Biochemist: The target is an Hpt domain-containing protein from Thiomicrospira: MSQPLNFKTLTHLKSVIGDSLAPILRTYLEITPPLVKELEAAIKQANAAEIKRHAHTLKGSSANIGAIDLPSLCLEMEGLARNGDVKKAEALYLKVNQAYRELETAIEQYLTTQPN

The starting minibinder is: LIKMAVYLAELSKEKGIPEKDAQKLVGDFYIDLLPYAGAADALEDGEDPGANMTEKEKKKFQKALDKLIKAVEEVENQ

Backbone model:
Amino acid sequence: MSQPLNFKTLTHLKSVIGDSLAPILRTYLEITPPLVKELEAAIKQANAAEIKRHAHTLKGSSANIGAIDLPSLCLEMEGLARNGDVKKAEALYLKVNQAYRELETAIEQYLTTQPN
Amino acid sequence: LIKMAVYLAELSKEKGIPEKDAQKLVGDFYIDLLPYAGAADALEDGEDPGANMTEKEKKKFQKALDKLIKAVEEVENQ
Repeated sequence: MSQPLNFKTLTHLKSVIGDSLAPILRTYLEITPPLVKELEAAIKQANAAEIKRHAHTLKGSSANIGAIDLPSLCLEMEGLARNGDVKKAEALYLKVNQAYRELETAIEQYLTTQPN
Repeated sequence: LIKMAVYLAELSKEKGIPEKDAQKLVGDFYIDLLPYAGAADALEDGEDPGANMTEKEKKKFQKALDKLIKAVEEVENQ
């Protein structure tokens, strides 16, 4: 069962930053599509160092807005890239991209129910 | 990032900063650091924040971090 977003984490963050949560989530939605695209490009180039770097960045930003599945998949991809296993990273990318799409939808839905 | 956000929010409350102002301050730094959240978390954990960054990214992260450090110092001196 997919788990894109931890609402307990979002509730905690909301208690700390109030109305700034929505701008943070919108910033995440702005910065992340090009990052996912750069990860795909690194995989196509078989560039293990760039795969690791972009997976690490995606992991960190996603975890810090409460994502669950996506950071876990990114952690796995970092490990594969560190070991030079670009073929397995390529196969894993399908799951990373799907987890990102599900996260994007969950964030958009959250924002419509929490308008600021 | 969440640890930093909690710390700064608690410090601001201790120093009497209005809640809305503190939330905005913390939120603005959260936004600034979000692209570098892995590095920020590594730093909070005592690890090398630059292990997965280019030199250009390190410079941008350092600028955002320096700005946060100055803001914390200003709040502490209230």

Structural biologist: Every structure here is modeled, so each effect on binding is a prediction, not a measurement.

Biochemist: The first mutant gives the binder Lys24Ser and Asp41Asn. Lys24 grazes target Ser20, and Asp41 hydrogen-bonds to target Asn64. What happens?

Structural biologist: Predicted affinity falls sharply. Ser24 still grazes Ser20, but Asn41 loses the hydrogen bond, perhaps because an amide accepts it less readily than a carboxylate.

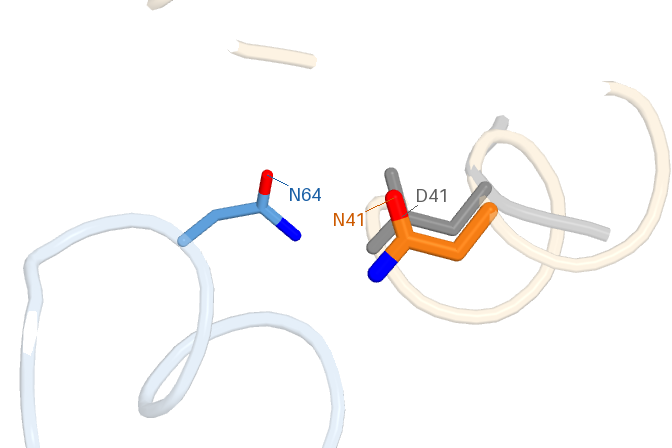
Asp41Asn beside target Asn64, with the old side chain gray, the new one orange and target residues blue. Each close-up shows one of several predicted models, with close polar atoms joined by dashes; only those that persist from model to model count as bonds in the text.

Biochemist: What about Gly27Met with Ile31Tyr, in helix 2? Gly27 skims target Ile17, Ser20 and Ile24; Ile31 rests against target Pro23, Ile24 and Thr27.

Structural biologist: The pair comes out far behind in the prediction, with no reliable placement. The added bulk may crowd the facing helix.

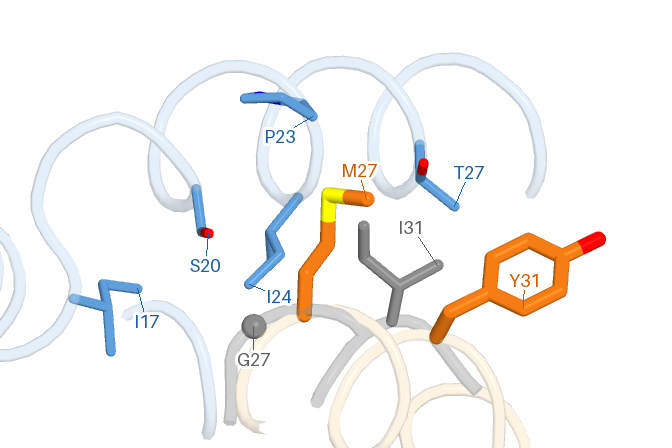
Ile31Tyr and Gly27Met near target Ile17, Ser20, Pro23, Ile24 and Thr27.

Biochemist: And Ala37Gly, Asn52Asp and Thr54Ser? On the target, Ala37 touches Gly60 and Asn64, Asn52 hydrogen-bonds to Lys52 and meets His56, and Thr54 contacts Arg53.

Structural biologist: They are predicted to diminish binding. Asp52 forms a salt bridge with target Lys52 but sits near its negative Glu78. Gly37 and Ser54 each shed a methyl group and lose packing, which may contribute.

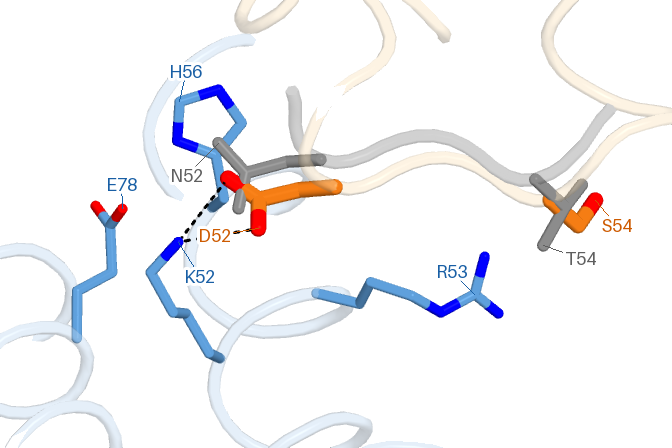
Asn52Asp and Thr54Ser near target Lys52, Arg53, His56 and Glu78.

Biochemist: Take Ile31Ala with Pro35Val. Ile31 covers target Pro23, Ile24 and Thr27, while Pro35 leans on the target's own Ile31.

Structural biologist: Predicted affinity falls steeply. Ala31 reaches only Ile24, and both Val35 and binder Leu34 loosen from target Ile31, suggesting that less greasy surface is buried.

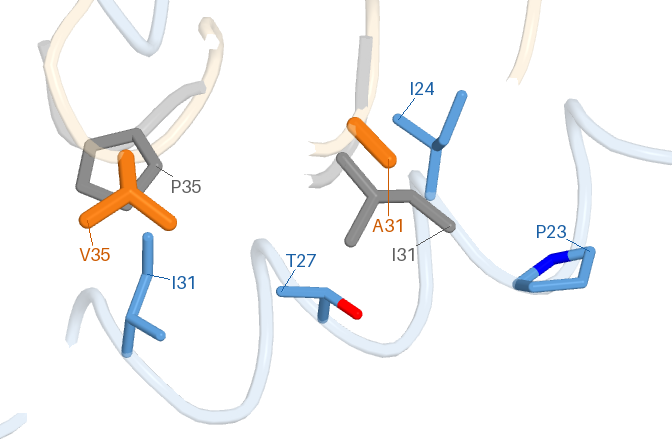
Ile31Ala and Pro35Val near target Pro23, Ile24, Thr27 and Ile31.

Biochemist: How do Lys20Pro, Gly38Val and Glu57Asn fare? Lys20 brushes target Asp19, Gly38 skims target His56 and Gly60, and Glu57 salt-bridges target Arg53.

Structural biologist: Far behind in the prediction. Val38 meets target His56 and Thr57, but the salt bridge goes, and binder Tyr30, Ala37 and Asn52 lose contacts. Proline may also strain helix 2.

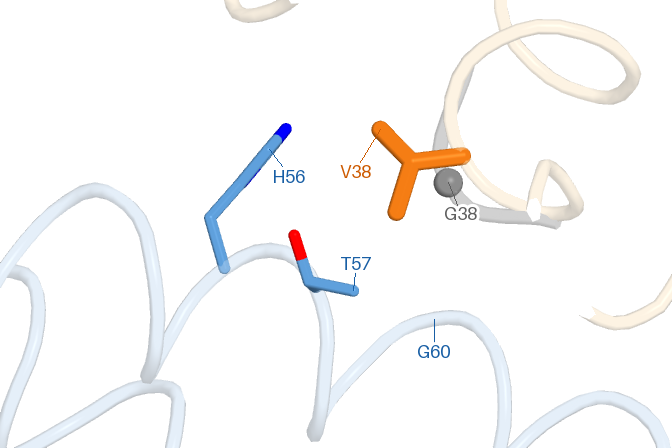
Gly38Val near target His56, Thr57 and Gly60.

Biochemist: Suppose Ile31Val joins Asn52Asp, altering the contacts with target Pro23, Ile24 and Thr27 and the hydrogen bond to target Lys52?

Structural biologist: That is predicted to diminish binding greatly. The shorter Val31 misses Pro23, and Asp52 again meets target Lys52 while nearing Glu78, whose repulsion may offset the salt bridge.

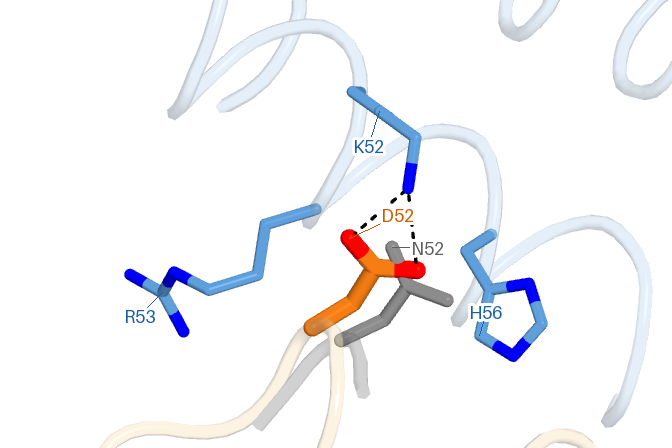
Asn52Asp near target Lys52, Arg53 and His56.

Biochemist: And Ala9Thr with Asp41Asn? Ala9 just reaches target Val16, and Asp41 bonds to target Asn64.

Structural biologist: Predicted affinity falls. Thr9 sits more snugly against Val16, but apparently cannot make up for the hydrogen bond Asn41 again gives up.

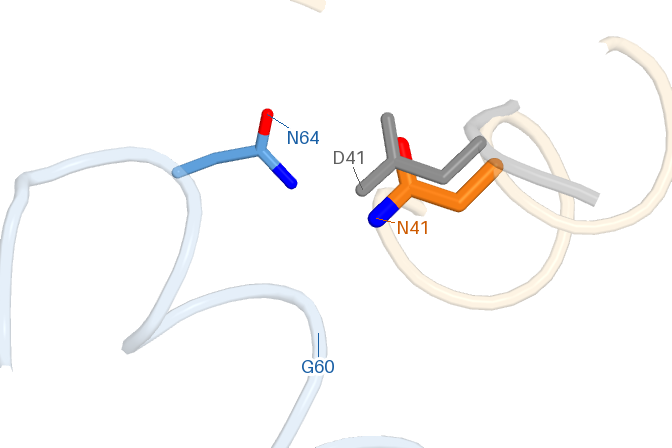
Asp41Asn near target Gly60 and Asn64.

Biochemist: What of Phe29Asn with Tyr30Phe? Phe29 has no lasting target contact. Tyr30 nestles among target Leu13, Ile24 and Asn64, hydrogen-bonding to Asn64's backbone.

Structural biologist: This mutant comes out ahead in the prediction and becomes the best design so far. Phe30 keeps the packing without the hydroxyl's bond, and Asn29 stays clear. Binder Ile2 gains packing and a backbone hydrogen bond with Asn64, possibly compensating.

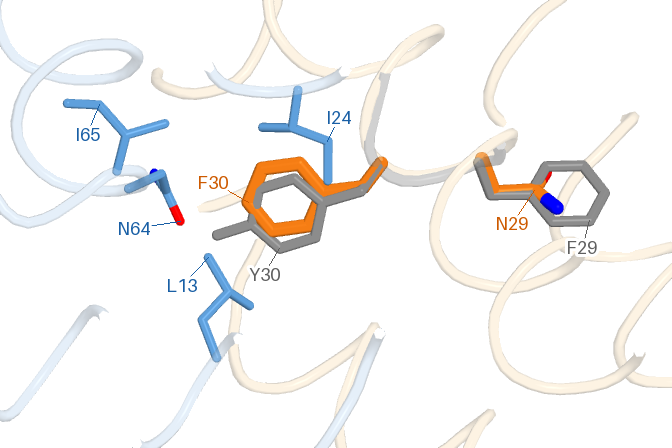
Tyr30Phe and Phe29Asn with target Leu13, Ile24, Asn64 and Ile65.

Biochemist: From there, what about Leu1Ala, Val26Lys and Asp41His? Leu1 and Asp41 both hold target Asn64, and Val26 touches target Ile17.

Structural biologist: Predicted affinity falls drastically, and no dependable complex emerges. Disturbing Asn64's partners while putting a charge beside greasy Ile17 may be too much.

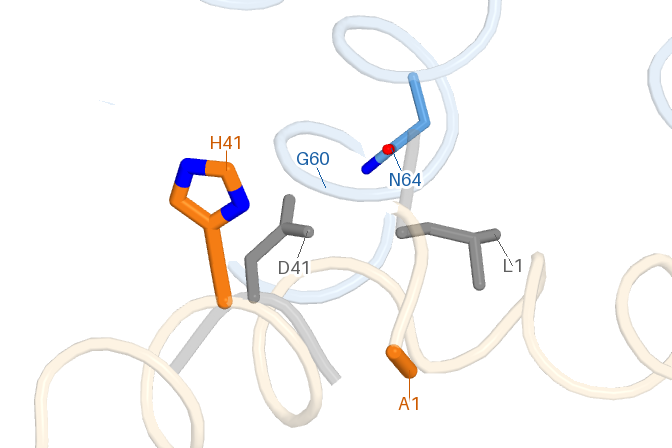
Asp41His and Leu1Ala, overlaid on the earlier design's pose, near target Gly60 and Asn64.

Biochemist: And Ala5Met with Ile31Lys? Ala5 grazes target Val16; Ile31 lies against target Pro23, Ile24 and Thr27.

Structural biologist: They are predicted to boost binding, and both carry forward. Met5 still only grazes Val16, while Lys31 keeps Ile24 and Thr27, probably through its hydrocarbon stem. Binder Ile2, Phe30 and Leu34 gain contacts with target Leu13, Ile17 and Ile65 respectively, which may outweigh lost polar bonds to target Asp19 and Ser20.

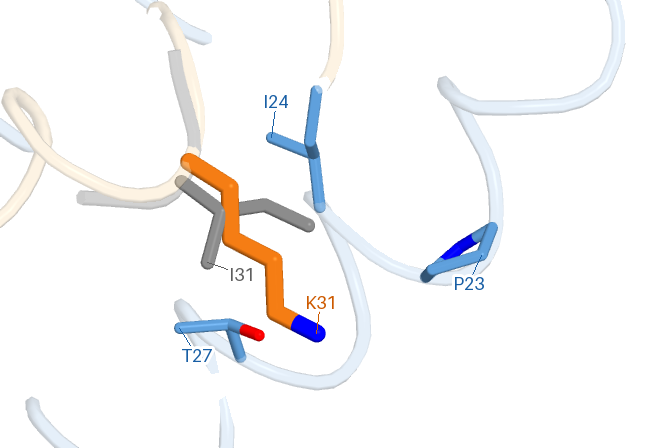
Ile31Lys near target Pro23, Ile24 and Thr27.

Biochemist: Next come Lys31Ile, Gly38Ala and Glu74Lys. Lys31 touches target Ile24 and Thr27, Gly38 makes a backbone hydrogen bond to target His56, and Glu74 has no regular partner on the target.

Structural biologist: Predicted affinity rises, making this the best design so far. Ile31 meets Pro23 and Ile24, Ala38 rests on His56, and Lys74 stays clear. Alanine may also steady helix 3, but no replacement can be credited individually.

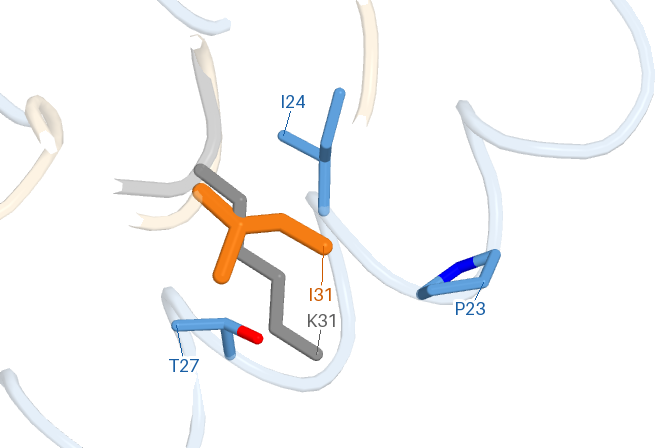
Lys31Ile near target Pro23, Ile24 and Thr27.

Biochemist: What about Ala37Lys with Asn52Asp? Ala37 fits against target Gly60 and Asn64, and Asn52 bonds to target Lys52.

Structural biologist: The mutant comes out well behind in the prediction, without a trustworthy binding mode. Gly60 lets the helices approach closely, probably leaving little room for lysine.

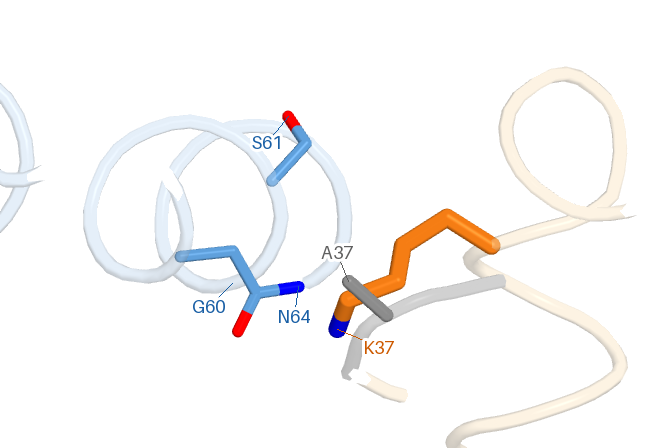
Ala37Lys near target Gly60, Ser61 and Asn64.

Biochemist: And Gln23Val, Phe30Asn and Asn52Gln? On the target, Gln23 touches Ile17 and Gly18, Phe30 meets Leu13, Ile24 and Asn64, and Asn52 holds Lys52.

Structural biologist: They are predicted to diminish binding severely, and the placement is uncertain. Swapping a ring for a small amide in a greasy pocket is one plausible cause.

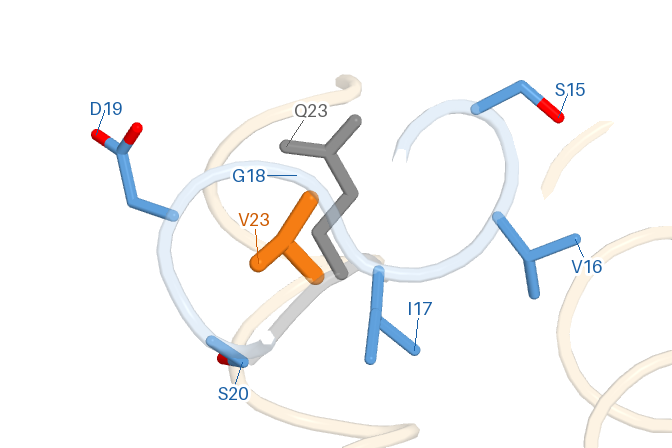
Gln23Val, overlaid on the earlier design's pose, near target Ser15 through Ser20.

Biochemist: How about Phe30Leu with Pro35Tyr? Phe30 fills that pocket, and Pro35 touches target Ile31.

Structural biologist: Predicted affinity falls a long way, with no convincing arrangement. Leucine may underfill the pocket, or tyrosine may disrupt the loop after helix 2.

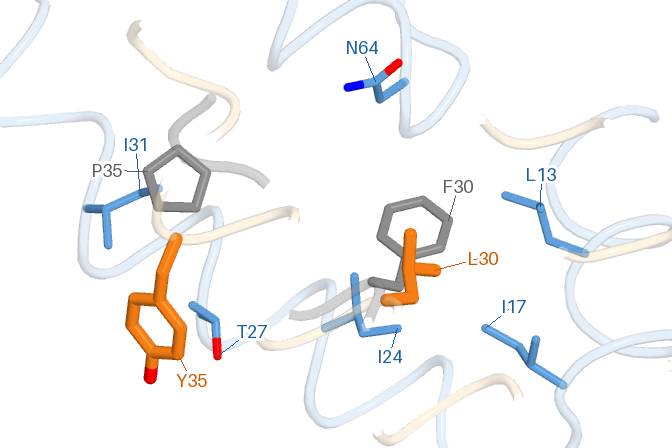
Phe30Leu and Pro35Tyr near target Leu13, Ile17, Ile24, Thr27, Ile31 and Asn64.

Biochemist: Consider Met5Val, Ala9Phe and Asp41Thr. Met5 and Ala9 brush target Val16, while Asp41 bonds to target Asn64.

Structural biologist: Together they come out far behind in the prediction. Phe9 presses on Val16 and Thr41 keeps the bond, but binder Leu1, Ile2 and Ala37 lose contacts. The large ring may nudge the binder out of position.

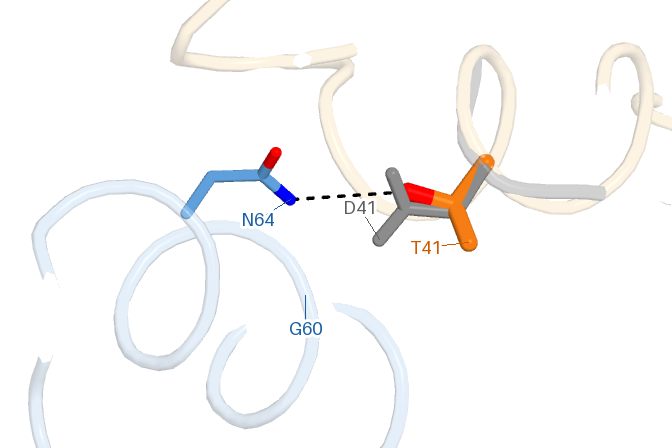
Asp41Thr near target Gly60 and Asn64.

Biochemist: And Val26Ile, Gly27Asn and Ala38His? On the target, Val26 touches Ile17, Gly27 skims Ile17, Ser20 and Ile24, and Ala38 meets His56.

Structural biologist: Predicted affinity falls heavily. Asn27 hydrogen-bonds to target Ser20, and Ile26 and His38 add contacts, yet binder Gln23 leaves Ile17 and Gly18, and Leu1 loses its bond to target Asn64. Larger side chains seem to displace existing interactions.

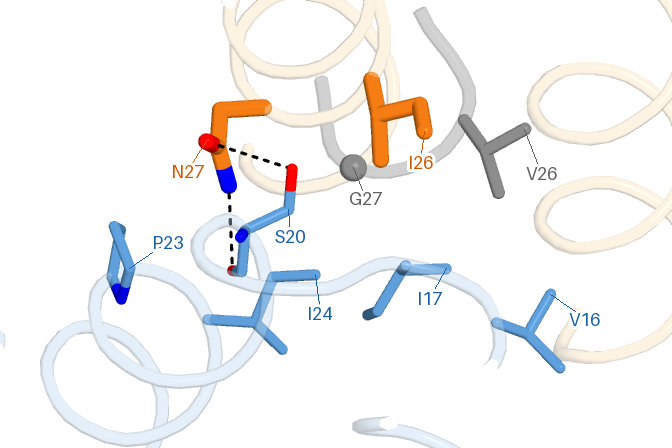
Gly27Asn and Val26Ile near target Val16, Ile17, Ser20, Pro23 and Ile24.

Biochemist: What of Lys20His, Ile31His and Ala37Lys? On the target, Lys20 grazes Asp19, Ile31 meets Pro23 and Ile24, and Ala37 abuts Gly60 and Asn64.

Structural biologist: They are predicted to diminish binding markedly, leaving no credible pose. Lys37 is again a suspect, though histidine may also fit poorly at 31.

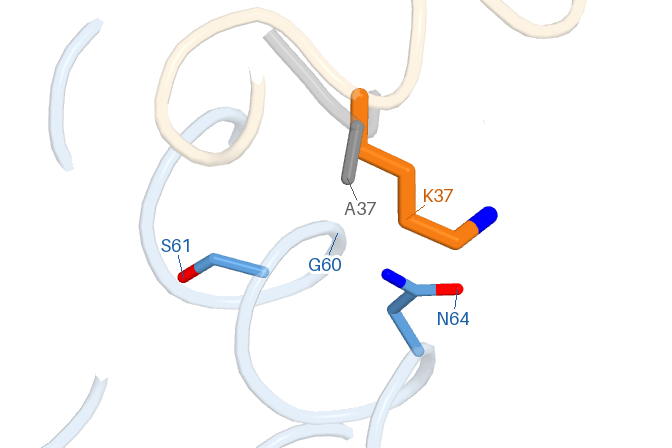
Ala37Lys beside target Gly60, Ser61 and Asn64.

Biochemist: Which design is best overall?

Structural biologist: The one carrying Ala5Met, Phe29Asn, Tyr30Phe, Gly38Ala and Glu74Lys, which comes out far ahead of the start in the prediction: LIKMMVYLAELSKEKGIPEKDAQKLVGDNFIDLLPYAAAADALEDGEDPGANMTEKEKKKFQKALDKLIKAVEKVENQ

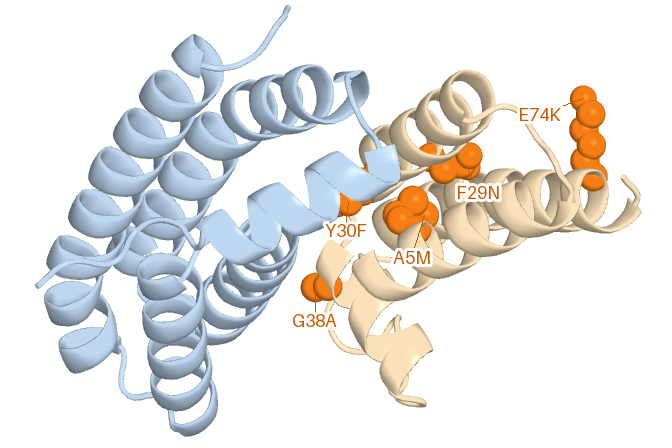
The final complex, target pale blue and binder pale orange, with side chains changed from the start as orange spheres.

Biochemist: So what does this target want?

Structural biologist: The predictions favor a greasy binder core: Val26, Phe30, Ile31, Leu34 and Pro35 against target Leu13, Ile17, Pro23, Ile24, Tyr28 and Ile31. Binder position 30 seems to want an aromatic ring, and 31 isoleucine, though lysine is tolerated. Close approaches favor small residues: Gly27, Ala37 and Ala38.

Around that core, binder Leu1, Ile2 and Asp41 hold target Asn64, neutral Asn52 bonds to target Lys52, and Glu57 pairs with target Arg53. Since replacements always come in groups, individual preferences remain inferences. Still, the predictions argue against bulk at binder positions 27, 37 and 38, smaller residues at 30 and 31, replacing Asp41, and a negative charge near target Glu78.